# Substitutions in a minibinder against a DUF6883 protein

The target is a DUF6883 domain-containing protein from Solirubrobacterales.

Target sequence: MSWPPIVGDRLPRAAEAFGITEKLVTYSLNIDHPDGGPKAKGFEQILGITLADVDHLAKTLCREVLDAVITNVRDNAPFGFVCGVRLPVTGLRERSDRVIVIQTAWHLEHADDRPRLVTAYISG

Starting binder: QKANVSPEERAEIIAKAEAFLRRYGVDVDSANSEYPYPYEIYDDADADSIPAGEDDADAIMIGIEHDGRRYLVRQRRIPQ

A model of the two together, with the target as the first chain:
Amino acid sequence: MSWPPIVGDRLPRAAEAFGITEKLVTYSLNIDHPDGGPKAKGFEQILGITLADVDHLAKTLCREVLDAVITNVRDNAPFGFVCGVRLPVTGLRERSDRVIVIQTAWHLEHADDRPRLVTAYISG
Amino acid sequence: QKANVSPEERAEIIAKAEAFLRRYGVDVDSANSEYPYPYEIYDDADADSIPAGEDDADAIMIGIEHDGRRYLVRQRRIPQ
Repeated sequence: MSWPPIVGDRLPRAAEAFGITEKLVTYSLNIDHPDGGPKAKGFEQILGITLADVDHLAKTLCREVLDAVITNVRDNAPFGFVCGVRLPVTGLRERSDRVIVIQTAWHLEHADDRPRLVTAYISG
Repeated sequence: QKANVSPEERAEIIAKAEAFLRRYGVDVDSANSEYPYPYEIYDDADADSIPAGEDDADAIMIGIEHDGRRYLVRQRRIPQ
């Protein structure tokens, strides 16, 4: 695996991505989180996805990240890099006819590390 | 922190955000009538540190791409 990660490459070790359910529960789908709440509102209003749907969203992200391409890289020195990956997600229930791009951010602290989910939000 | 964009860039980014929100059924017009500055724009690099603020627990935040750069746009909302 090359280091640092490069825009246009696949996310390193995407099949071993982790921290997804935890981040969704505590942040990205947590409407009471001071920084994450507005992002959680986006999932609810636009895709009909709430905290009750966390297992569904986590499985979707795990599947979609396997083939995803890095679209941006942020230097997070001295703690490695944060990689942006855009993933399609289909809405639920009344929103099931919608497919929306979700911007996700994944932290790689060291070369050969598994990517850890940092954030996810609706992107136009 | 908040993105450093010109007034013209700000207007274009907000127009894109409003078009996206309207397309998917999110109310834009009530927010615009109730707040003098209903939108805040952040550089995506600061996304994980953007405070919710004291003013609107129902705020919605979406990403918008403009001229090859990514922004987070926070819309203040009126609780229903």

Every structure and binding outcome here comes from computational prediction, not measurement.

## D56→T

Problem: Binder loop residue D56 has no consistent target contact. Is D56→T predicted to favour binding over the starting design, the first reference?

Solution: Yes, it is favourable, and this mutant becomes the reference. T56 only grazes target P34, which hardly explains the gain.

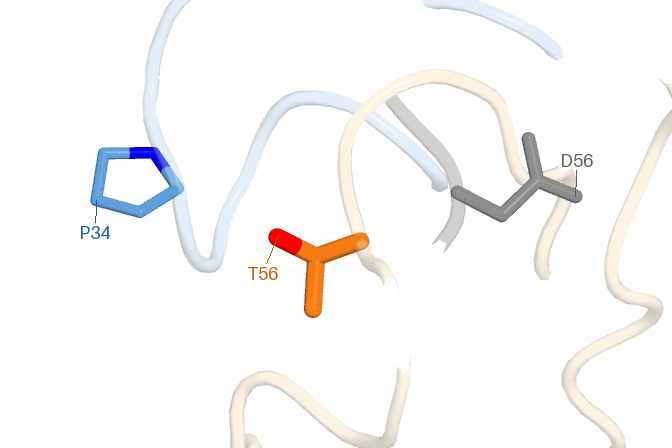
D56→T beside target P34, with the old side chain gray, the new one orange and the target blue. Dashes in these pictures mark polar contacts in a single prediction; the text counts only contacts that most of the models share.

## P51→A and I60→L

Problem: Binder loop residue P51 brushes target D35, while I60, in strand 2, rests against target K41, G42 and Q45. Is P51→A with I60→L expected to enhance or reduce affinity?

Solution: It is expected to do neither, so the reference stays. A51 gains a backbone hydrogen bond to target D35. L60 keeps the same partners, suggesting that a similar hydrophobic side chain can serve here.

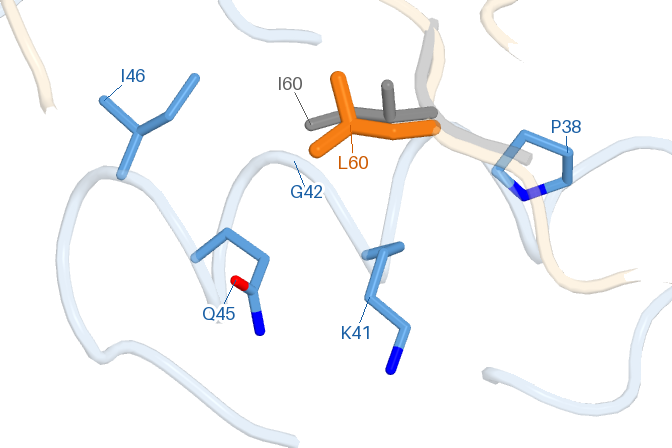
I60→L with target P38, K41, G42, Q45 and I46.

## A47→G and I50→A

Problem: In a binder loop, A47 makes a backbone hydrogen bond to target K39, and I50 grazes target D35. Does predicted binding drop with A47→G and I50→A?

Solution: No, it climbs, and both are carried forward. G47 lightly contacts target A105 and T119, A50 brushes target D35 and K39, and binder D46 now leans on target R74. Smaller residues may let the loop settle better, though neither substitution can be credited alone.

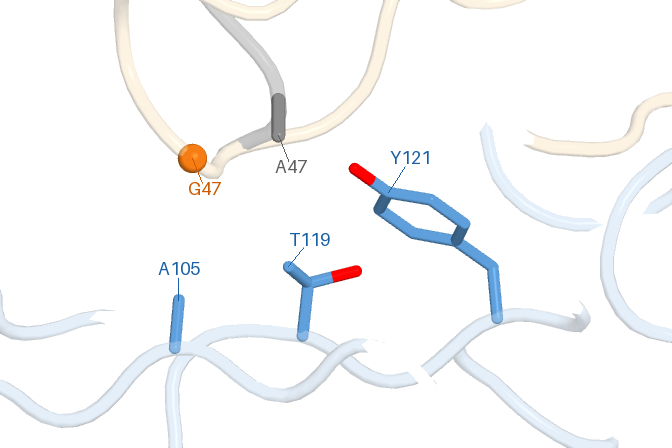
A47→G with target A105, T119 and Y121.

## A52→V and I60→Q

Problem: Binder loop residue A52 skims target P34 and D35, and I60 lies against target K41, G42 and Q45. Is A52→V with I60→Q predicted to favour binding?

Solution: No, it is strongly unfavourable, and the reference stays. The mutant cannot be placed reliably on the target, so its contacts are unknown. Polar glutamine may spoil packing against the target helix, or valine may crowd the loop.

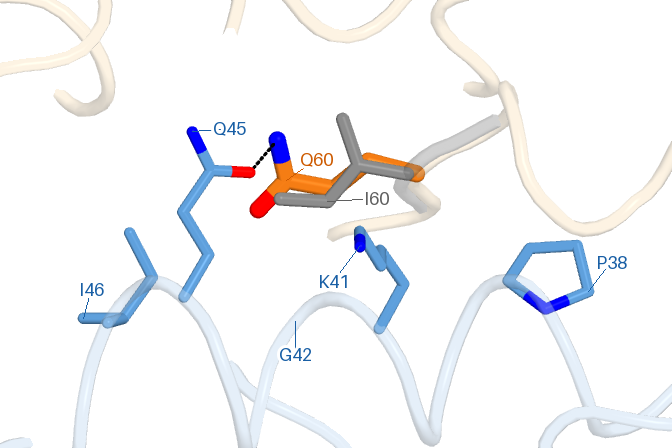
I60→Q with target P38, K41, G42, Q45 and I46.

## Y24→K and S49→Q

Problem: Y24, in binder helix 1, sits against target I46, R98 and I100, with a backbone hydrogen bond to R98. Binder loop residue S49 grazes target K39. Should Y24→K with S49→Q enhance or reduce predicted affinity?

Solution: A reduction is expected, and neither is kept. K24 retains those contacts, Q49 has no lasting partner, and binder D46 stops leaning on target R74. Lysine may cover the isoleucines less well than a ring and repel the arginine, but its effect is not isolated.

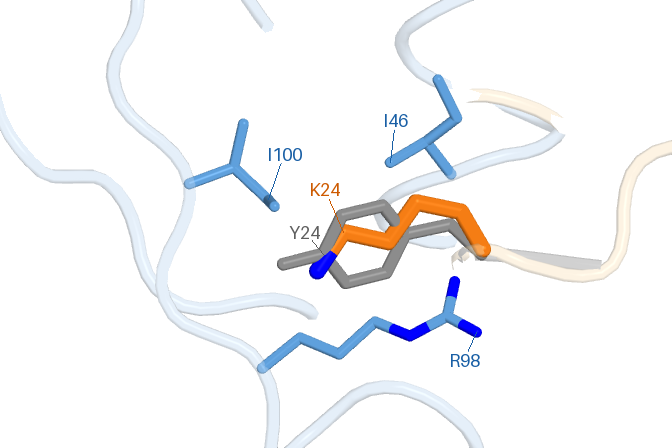
Y24→K with target I46, R98 and I100.

## D46→E and L72→F

Problem: Binder loop residue D46 rests on target R74, and L72, in strand 3, on target K39 and Y121. Does predicted binding drop with D46→E and L72→F?

Solution: Yes, it drops, and the reference stays. E46 trades packing for a backbone hydrogen bond to target R74, while F72 keeps the same neighbours. Either larger side chain could fit less comfortably.

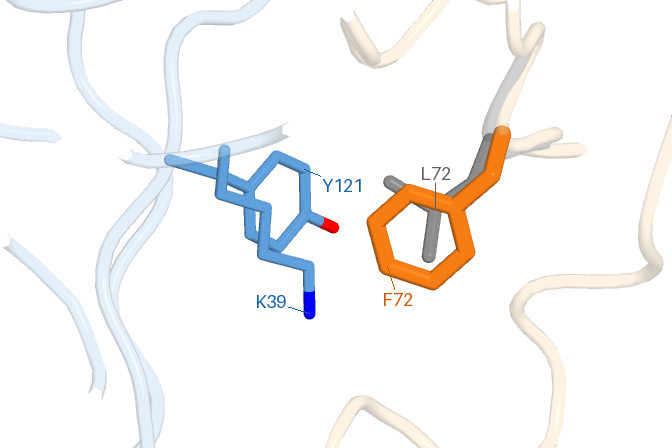
L72→F with target K39 and Y121.

## G63→S

Problem: G63, in binder strand 2, forms backbone-to-backbone hydrogen bonds with target I122 and G124. Is G63→S predicted to favour binding?

Solution: No, it is unfavourable and is discarded. S63 keeps those bonds and adds contact with target Y121 and S123. Even a small side chain probably crowds this close pairing of strands.

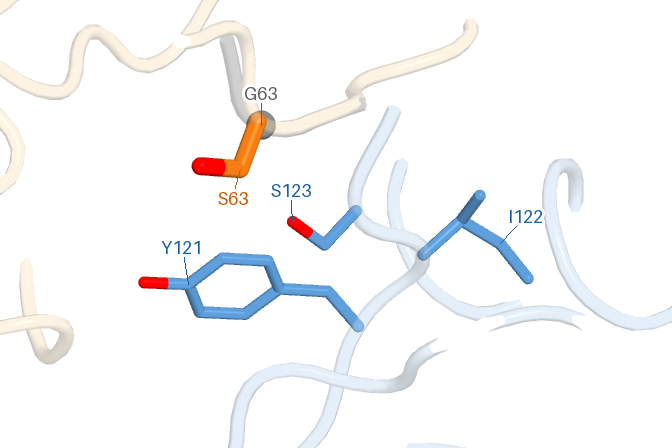
G63→S with target Y121, I122 and S123.

## R74→E

Problem: The binder's own R74, in strand 3, just reaches target P38. Is R74→E expected to enhance or reduce affinity?

Solution: It is expected to reduce it, so arginine stays. E74 makes the same faint contact, leaving the loss unexplained, although charge reversal could act at longer range or within the binder.

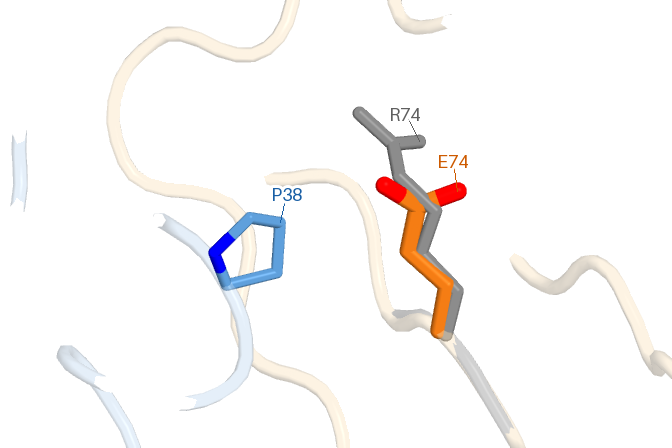
Binder R74→E beside target P38.

## A57→K

Problem: Binder loop residue A57 has no regular target partner. Does predicted binding drop with A57→K?

Solution: No, it holds steady, and the reference stays. K57 only brushes target I31, D32 and K41, probably too loosely to matter.

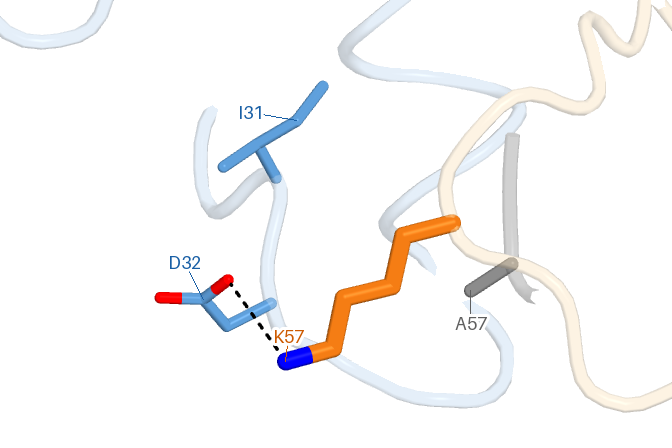
A57→K with target I31 and D32.

## S49→D

Problem: Binder loop residue S49 lightly touches target K39. Is S49→D predicted to favour binding?

Solution: It is neutral and is not kept. D49 has no stable contact, although binder A45 gains a backbone hydrogen bond to target R74 and binder A50 settles against target D35. The loop seems to rearrange without net benefit.

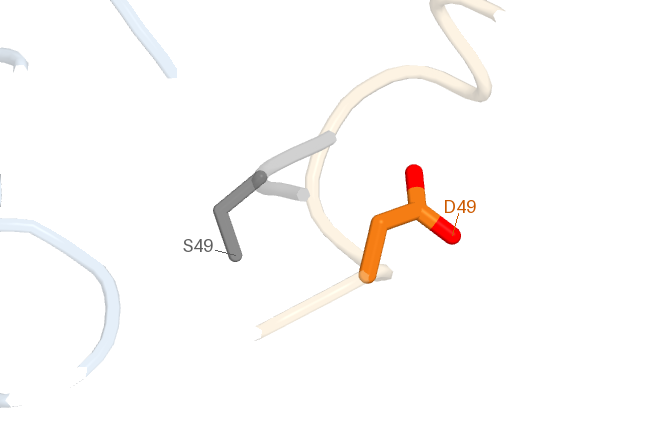
S49→D, with the old binder overlaid on the new pose.

## D44→E

Problem: Binder loop residue D44 hydrogen-bonds to target Y121. Is D44→E expected to enhance or reduce affinity?

Solution: Neither is expected, and the reference stays. The longer E44 keeps the bond and lies against target Q103 and Y121. Binder G47 gains a backbone hydrogen bond to target K39, while binder D46 loses its packing against target R74. These changes may cancel.

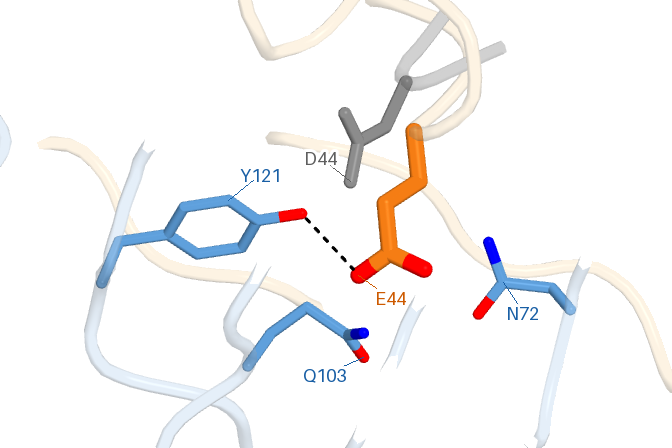
D44→E with target N72, Q103 and Y121.

## V26→T

Problem: Binder loop residue V26 grazes target Q45 and I46. Does predicted binding drop with V26→T?

Solution: Yes, it drops, so valine stays. T26 brushes target R95 instead, binder R70 settles against target N72, and binder D46 stops resting on target R74. A hydroxyl may be poorly suited to a position near hydrophobic target I46.

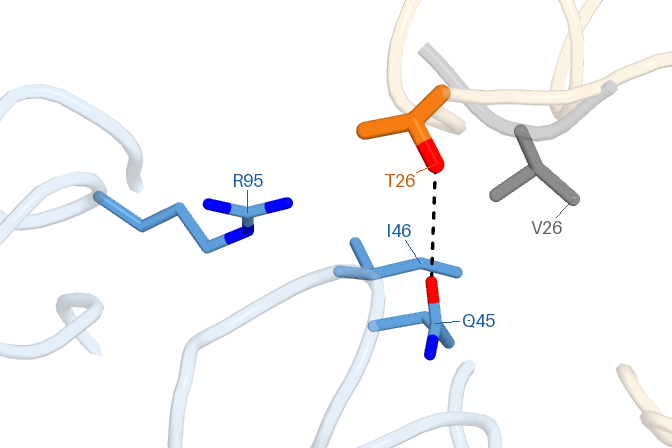
V26→T with target Q45, I46 and R95.

## R77→Q

Problem: Binder loop residue R77 makes glancing contact with target K41 and Q45. Is R77→Q predicted to favour binding?

Solution: Yes, and this mutant becomes the reference. Q77 hydrogen-bonds to target Q45. The neutral amide plausibly helps both through this bond and by removing a positive charge near target K41.

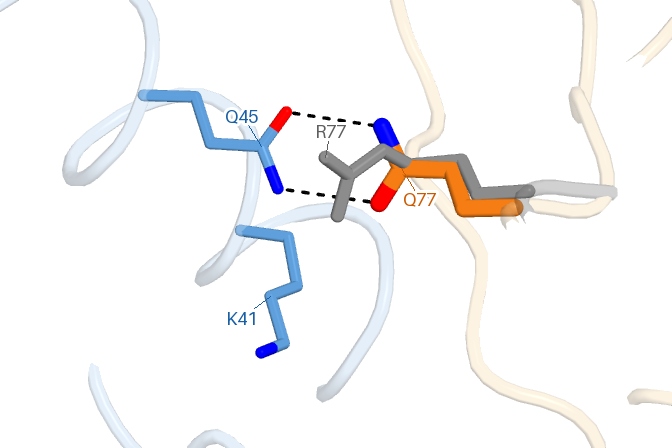
R77→Q with target K41 and Q45.

## A57→K with Q77 in place

Problem: Binder A57 still lacks a consistent target contact. Is A57→K now expected to enhance or reduce affinity?

Solution: Again neither, so the reference stays. K57 forms a salt bridge with target D32 and a backbone hydrogen bond to target K41. Among other shifts, binder D46 and S49 lose backbone hydrogen bonds to target N72 and K39, respectively. Those losses, or competition from water, may offset the new bonds.

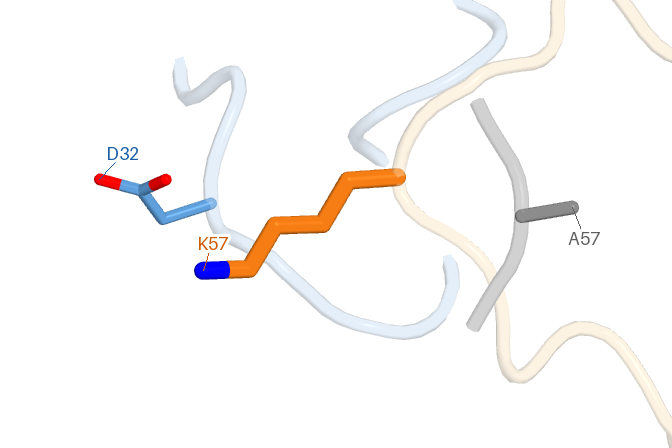
A57→K beside target D32, with the old binder overlaid on the new pose.

## S49→D with Q77 in place

Problem: Binder S49 now has a backbone hydrogen bond to target K39. Does predicted binding drop with S49→D?

Solution: No, it holds steady, and serine stays. D49 loses that bond, and binder D46 and D48 give up contacts with target N72, R74 and V82. New contacts from binder F20, D44 and A45 may compensate.

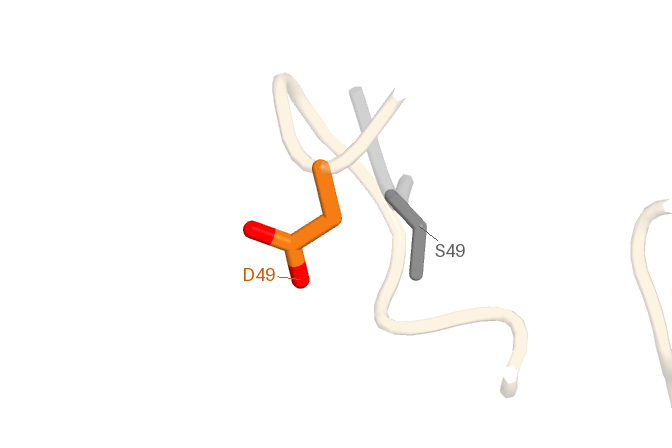
S49→D, with the old binder superimposed on the new pose.

## G63→S and R70→Y

Problem: Binder G63 pairs with the backbone of target I122 and G124. Binder R70, in strand 3, hydrogen-bonds to target Q103 and lies near the like-charged target R86. Is G63→S with R70→Y predicted to favour binding?

Solution: No, it is unfavourable, and neither is kept. S63 retains its bonds and presses on target Y121 and S123. Y70 rests on target R86 but loses the Q103 bond, while binder D48 switches from target R74 and V82 to Y27 and K39. Crowding by serine could explain the loss, leaving tyrosine's effect unknown.

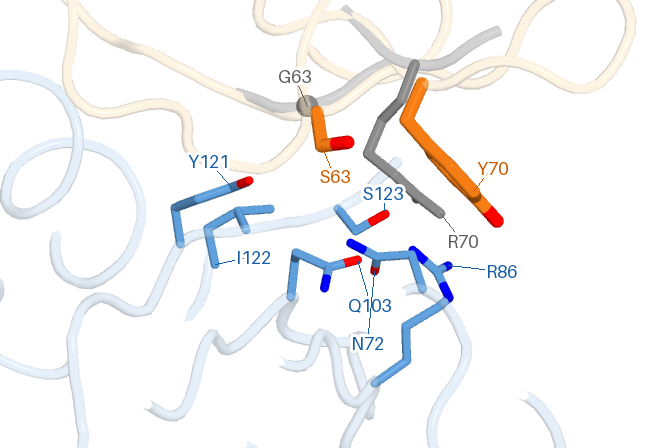
G63→S and R70→Y with target N72, R86, Q103, Y121, I122 and S123.

## S49→D and G63→S

Problem: Backbone hydrogen bonds link binder S49 to target K39, and binder G63 to target I122 and G124. Is S49→D with G63→S expected to enhance or reduce affinity?

Solution: A reduction is expected, and the reference stays. D49 touches and hydrogen-bonds to target Y27 but approaches the negative target D35. S63 again meets target Y121 and S123 and is the likelier cause, since S49→D alone is neutral.

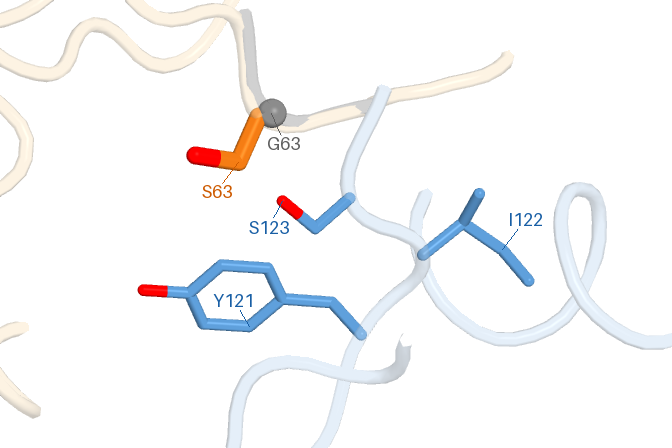
G63→S with target Y121, I122 and S123.

## G63→S with Q77 in place

Problem: Binder G63 still pairs with target I122 and G124. Does predicted binding drop with G63→S alone in this reference?

Solution: Yes, it drops, so glycine stays. S63 keeps the pairing and abuts target Y121 and S123. Binder F20 and D44 gain packing, while binder D46 loses its bond to target N72 and binder D48 leaves target V82. Crowding remains a plausible cause.

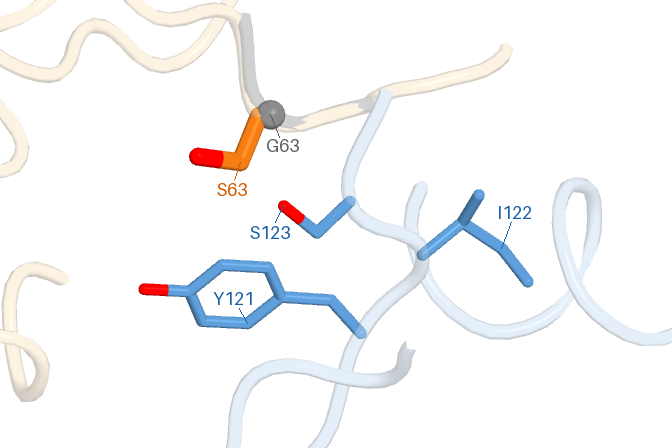
G63→S beside target Y121, I122 and S123.

## What this target wants from a binder

The best design carries D56→T, A47→G, I50→A and R77→Q. It is predicted to bind far better than the start, with a confidently modelled interface.

Final binder: QKANVSPEERAEIIAKAEAFLRRYGVDVDSANSEYPYPYEIYDDADGDSAPAGEDTADAIMIGIEHDGRRYLVRQRQIPQ

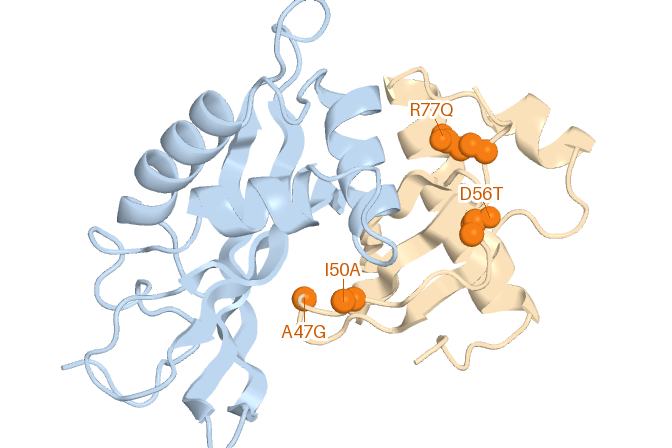
The final complex, with the target pale blue, the binder pale orange and side chains that differ from the start as orange spheres.

The predictions favour a binder strand anchored through its backbone, with M61 bonding to target P38 and G63 to target I122 and G124. Glycine is consistently preferred to serine at position 63. Hydrophobic and aromatic binder residues surround this anchor: I60 against the target helix, I62 on target I122, L72 on target Y121, and F20 and Y24 over target I46 and I100.

Polar contacts complete the modelled interface, with binder D44, D46, D48 and R70 meeting target Y121, N72, R74 and Q103, respectively. The predictions also favour neutral glutamine at binder position 77 facing target Q45, threonine at 56, and small residues together at 47 and 50.

They argue against G63→S, V26→T and binder R74→E, and against the pairs Y24→K with S49→Q, D46→E with L72→F, and especially A52→V with I60→Q. Added charge at binder position 49 or 57 brings no predicted gain, even when a salt bridge forms.